Interviewer: The target is an NlpC/P60 domain-containing protein from Moraxellaceae: MWDAIKYDADKYCCEHFLIDAYKHYTGIDISNKLLTSGFFSASNLRQFVPVIEPSQHTIVLFRDKGKAHVGLWIDGRVLHLEPQGVVWQPLDYIKRDFDRVVFYELSE

The starting binder is a nanobody: DVQLVESGGGLVQPGGSLRLSCAASGDLGSNAIMGWYRQAPGKQRELVATIVYRGQTSYADSVKGRFTISRDNAKNTVYLQMNSLRPEDTAVYYCNAEVVLNLWSDVDYWGQGTLVTVSS

Where do they meet?

Designer: Numbering each chain sequentially, CDR2 lies along the target's strand from Val49 to Ile52, with CDR1 nearby. CDR3 covers a patch where the target's Arg63 and Arg100 sit among hydrophobic residues. All structures and outcomes here come from prediction, not from measurement.

Interviewer: What does glutamate in place of Asp106 do in CDR3?

Designer: Asp106 forms a salt bridge with target Arg63. The trial comes out level. Glutamate keeps the bridge and rests against that arginine, so the extra length seems tolerated.

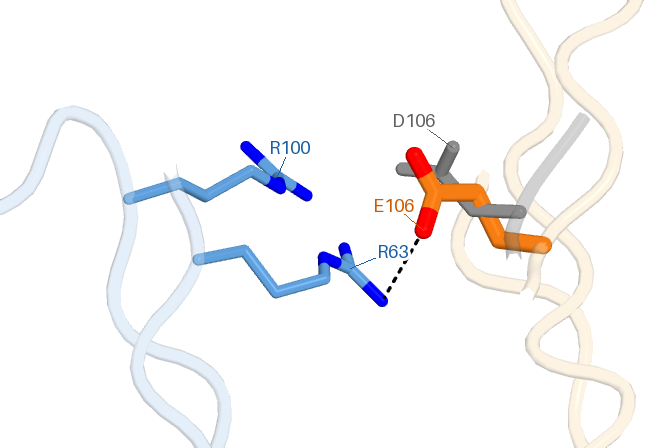
Glutamate in place of binder Asp106 near target Arg63 and Arg100, with the old side chain gray, the new orange and the target blue. Only one of the repeated predictions is pictured each time, with dashes for its possible hydrogen bonds; the description keeps to bonds found in a majority of the models.

Interviewer: And valine in place of Leu101?

Designer: This CDR3 leucine only grazes target Phe40. The calculation has no preference. Valine brushes target Phe39 and Phe40, remaining marginal to the interface.

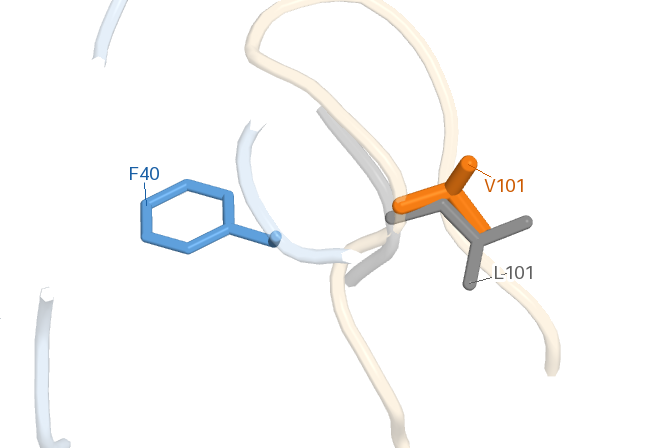
Valine in place of binder Leu101, beside target Phe40.

Interviewer: What about tyrosine in place of Leu101?

Designer: Starting from the same glancing contact, the result is another tie. Tyrosine hydrogen-bonds to target Phe39, but backbone to backbone, making no direct use of its ring.

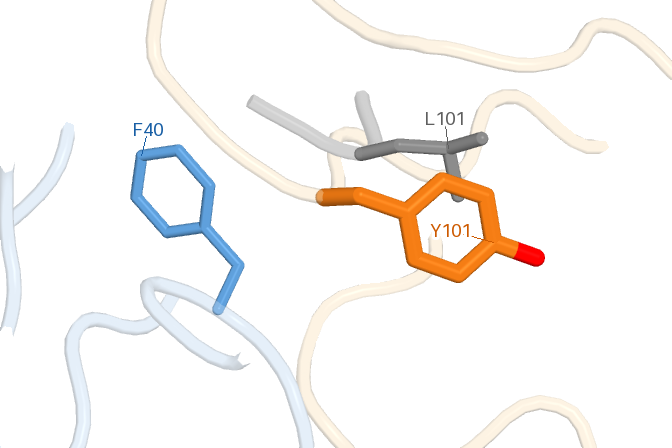
Tyrosine in place of binder Leu101, beside target Phe40.

Interviewer: In CDR2, how does glutamate in place of Gln56 fare?

Designer: Gln56 lies against target Val51 and Ile52 and hydrogen-bonds to the latter's backbone. The prediction hardly moves. Glutamate retains all of this, probably because it has a similar shape and also accepts hydrogen bonds.

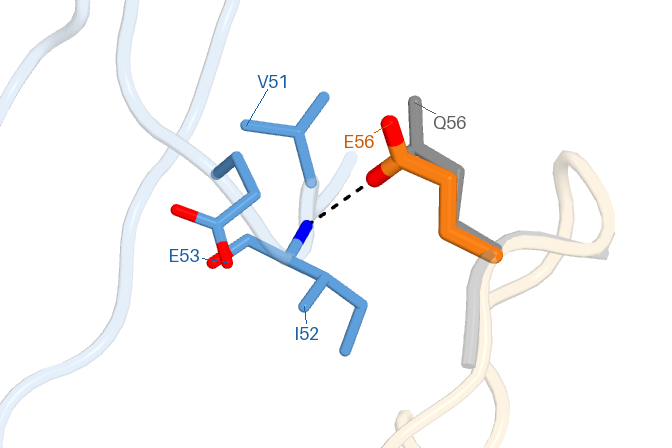
Glutamate in place of binder Gln56, with target Val51, Ile52 and Glu53.

Interviewer: And isoleucine in place of the binder's Val52?

Designer: That CDR2 valine sits against target Pro50 and Ile52. The substitution is strongly disfavored by the calculation. No reliable pose emerges, so I can only infer that the spot is too snug for an extra carbon.

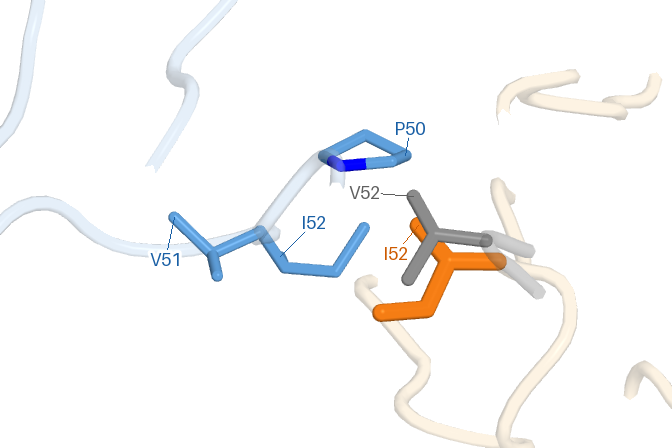
Isoleucine in place of binder Val52, with target Pro50, Val51 and Ile52.

Interviewer: What about threonine in place of Ser30, in CDR1?

Designer: Ser30 hydrogen-bonds to target Gln47. The variant matches the running best. Threonine gives up that bond and skims target Val49 and Pro50. Elsewhere, binder Arg54 gains a salt bridge to target Glu105 and binder Leu103 leaves target Val70, so the changes may offset one another.

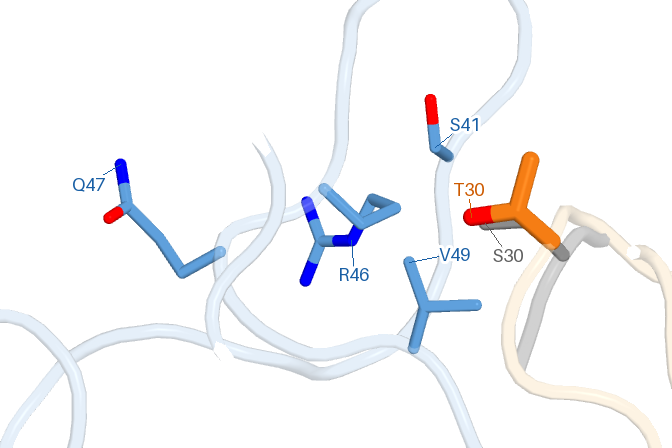
Threonine in place of binder Ser30, with target Ser41, Arg46, Gln47 and Val49.

Interviewer: Back in CDR3, asparagine in place of Ser105?

Designer: Ser105 scarcely reaches target Arg63. The outcome is essentially unchanged. Asparagine, also small and polar, makes equally faint contact.

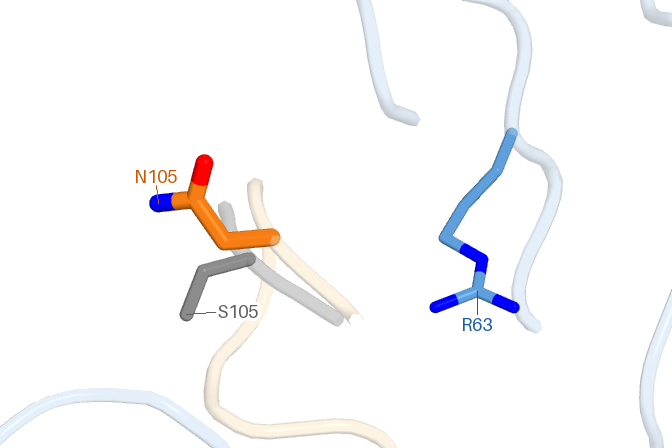
Asparagine in place of binder Ser105, near target Arg63.

Interviewer: What happens with glycine in place of Leu103?

Designer: This CDR3 leucine nestles against target Glu15, Leu34 and Val70, while its backbone hydrogen-bonds to target Arg63. Glycine comes out far behind in the prediction. The binder cannot be placed with confidence, plausibly because glycine removes a hydrophobic anchor and loosens the loop.

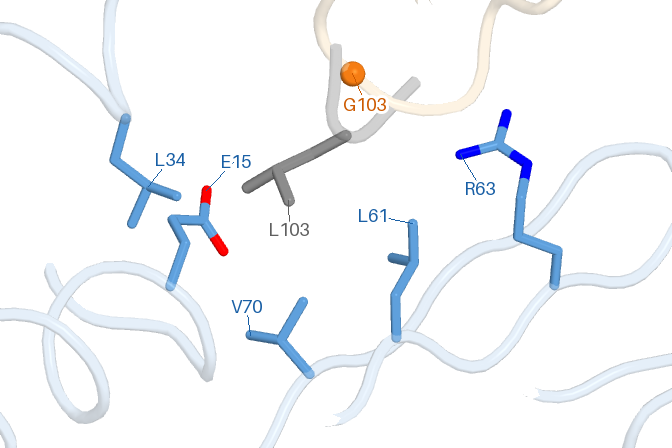
Glycine in place of binder Leu103, overlaid on the earlier pose, with target Glu15, Leu34, Leu61, Arg63 and Val70.

Interviewer: And arginine in place of Ser105?

Designer: The serine, again, only brushes target Arg63. This trial is a draw. Arginine hardly touches that residue either, perhaps keeping the like charges apart. Binder Leu103 loses contact with target Val70 at no evident cost.

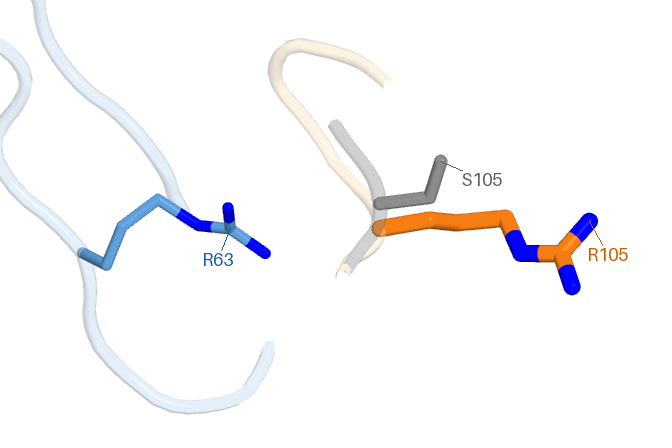
Arginine in place of binder Ser105, near target Arg63.

Interviewer: How about alanine in place of Ser58?

Designer: This CDR2 serine leans on target Ile52. The two designs perform alike in silico. Alanine keeps the contact, suggesting that the hydroxyl is dispensable.

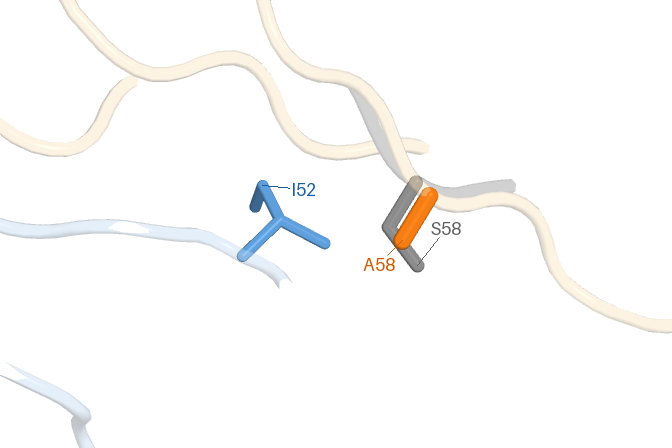
Alanine in place of binder Ser58, beside target Ile52.

Interviewer: What does aspartate in place of the binder's Val100 do?

Designer: That CDR3 valine touches target Phe40, Leu61 and Tyr104. Aspartate comes out ahead in the prediction and is carried forward in the running best. It forms salt bridges with target Arg63 and Arg100 and a hydrogen bond with target Tyr104, so it likely exploits polar partners that valine cannot. Meanwhile, binder Asn31 picks up target Leu45, while binder Ser30 and Leu103 let go of target Gln47 and Val70, respectively.

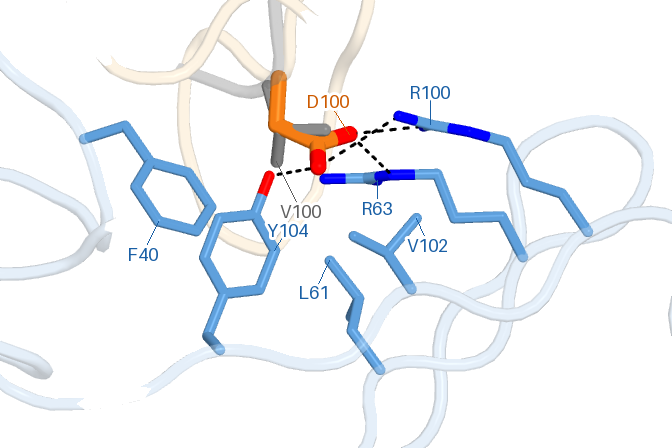
Aspartate in place of binder Val100, with target Phe40, Leu61, Arg63, Arg100, Val102 and Tyr104.

Interviewer: On that design, glutamine in place of Asp106?

Designer: Asp106 now rests on target Arg63 and bridges to target Arg100. Neither version pulls ahead. Glutamine keeps the first contact and turns the bridge into a hydrogen bond, so the charge seems optional.

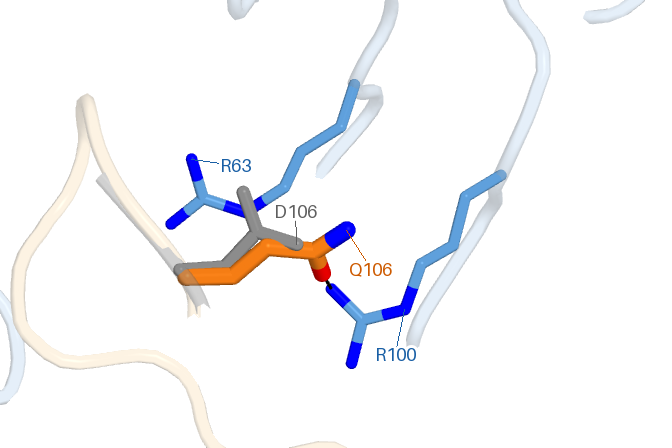
Glutamine in place of binder Asp106, with target Arg63 and Arg100.

Interviewer: And lysine in place of Asp106?

Designer: This reverses the charge beside those same arginines. The result is level again. Lysine stays against target Arg63 without the bridge, while binder Arg54 pairs with target Glu105. That may compensate, or this position may simply matter little.

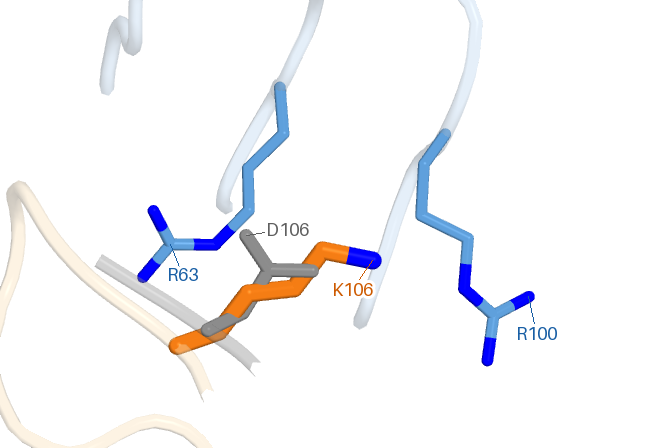
Lysine in place of binder Asp106, with target Arg63 and Arg100.

Interviewer: What about phenylalanine in place of Ser105?

Designer: In the running best, this serine's backbone hydrogen-bonds to target Arg63. Phenylalanine underperforms badly in silico, yielding no dependable pose. Size alone is a poor explanation, since arginine is tolerated in the starting design. The rigid ring may be the trouble, or the loop may be less forgiving alongside binder Asp100.

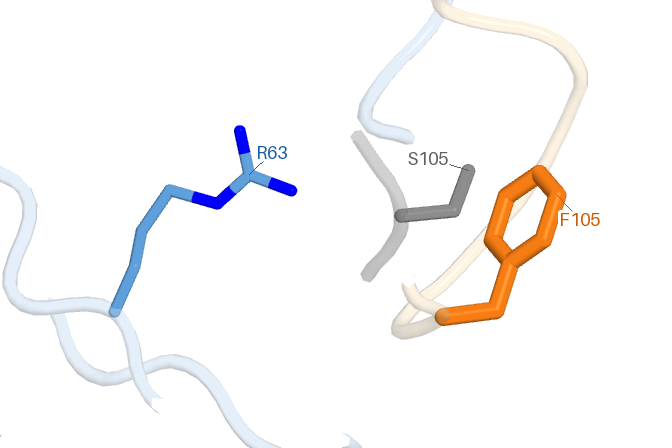
Phenylalanine in place of binder Ser105, near target Arg63.

Interviewer: And leucine in place of Gln56?

Designer: Gln56 still contacts target Val51 and Ile52, with its hydrogen bond to the strand's backbone. Leucine is heavily disfavored by the calculation, and the binder's placement becomes uncertain. Unlike glutamine and glutamate, its side chain cannot make that bond, which probably explains the difference.

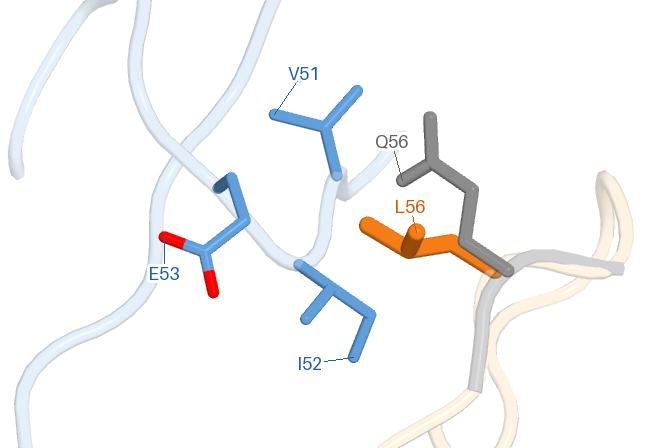
Leucine in place of binder Gln56, overlaid on the earlier pose, with target Val51, Ile52 and Glu53.

Interviewer: How does tyrosine in place of the binder's Asp100 fare?

Designer: The aspartate pairs with target Arg63 and Arg100 and hydrogen-bonds to target Tyr104. Tyrosine underperforms in silico. It lies against target Leu61, Arg63, Val102 and Tyr104, but packing apparently cannot replace the polar links. Binder Asn31 also loses target Leu45, binder Leu103 loses target Glu15, and binder Asn102 drops its backbone bond to target Arg63.

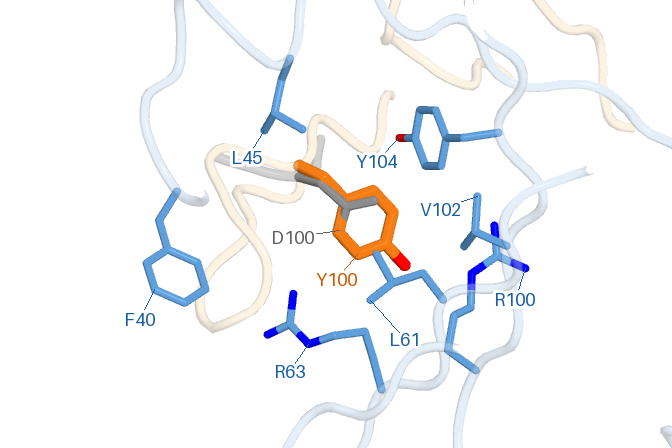
Tyrosine in place of binder Asp100, with target residues including Leu61, Arg63, Arg100, Val102 and Tyr104.

Interviewer: And tyrosine in place of Glu98?

Designer: This CDR3 glutamate lies against target Arg100 and forms a salt bridge with it. The substitution is strongly favored by the calculation and joins the running best. Tyrosine hydrogen-bonds to target Arg63 and covers target Arg100 and Val102, so a ring with a polar tip seems to suit this mixed surface. Binder Leu103 gains contact with target Leu34, while binder Asn31 leaves target Leu45 and binder Asp106 loses its bridge to target Arg100.

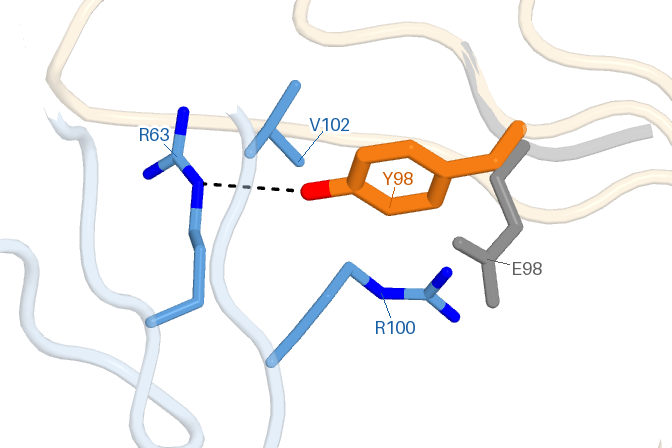
Tyrosine in place of binder Glu98, with target Arg63, Arg100 and Val102.

Interviewer: What about glycine in place of the binder's Asp108?

Designer: This CDR3 aspartate forms a salt bridge with target Arg100. Glycine comes out behind in the prediction. It makes no lasting target contact. Binder Asp100 and Asp106 take up bridges to that arginine, and binder Trp104 reaches target Ala68, but these apparently do not offset the lost bridge or the added flexibility.

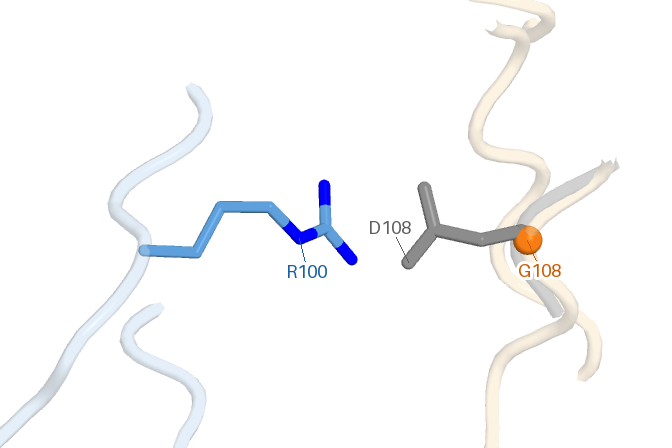
Glycine in place of binder Asp108, near target Arg100.

Interviewer: Which design is best overall?

Designer: The one with aspartate in place of Val100 and tyrosine in place of Glu98. It far outperforms the start in silico, although confidence in its modelled interface is moderate.

Its sequence is: DVQLVESGGGLVQPGGSLRLSCAASGDLGSNAIMGWYRQAPGKQRELVATIVYRGQTSYADSVKGRFTISRDNAKNTVYLQMNSLRPEDTAVYYCNAYVDLNLWSDVDYWGQGTLVTVSS

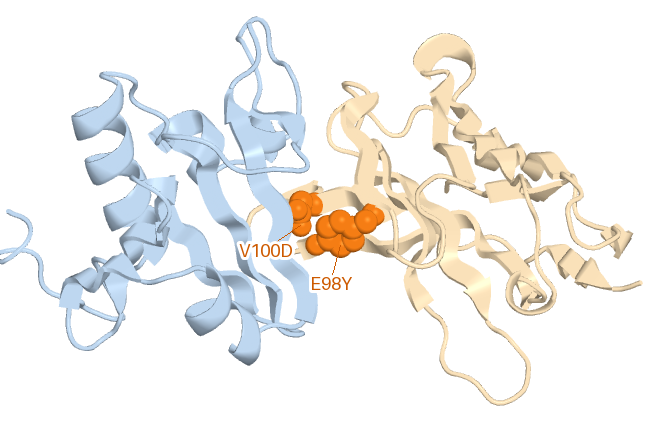
The final complex, with the target pale blue, the binder pale orange and the substituted side chains, Tyr98 and Asp100, as orange spheres.

Interviewer: So what does this target want from a binder?

Designer: The predictions favor a CDR3 organized around target Arg63 and Arg100. On the binder, that means a hydrogen-bonding aromatic at 98, aspartates at 100 and 108, and a hydrophobic leucine at 103, with the loop's backbone also bonding to target Arg63. Along the target strand, they favor a compact valine at binder position 52 and a hydrogen-bond acceptor, glutamine or glutamate, at 56.

Binder positions 30, 58, 101 and 106 tolerate the substitutions tried. The predictions argue against glycine at 103 or 108, isoleucine at 52, leucine at 56, tyrosine at 100 and phenylalanine at 105.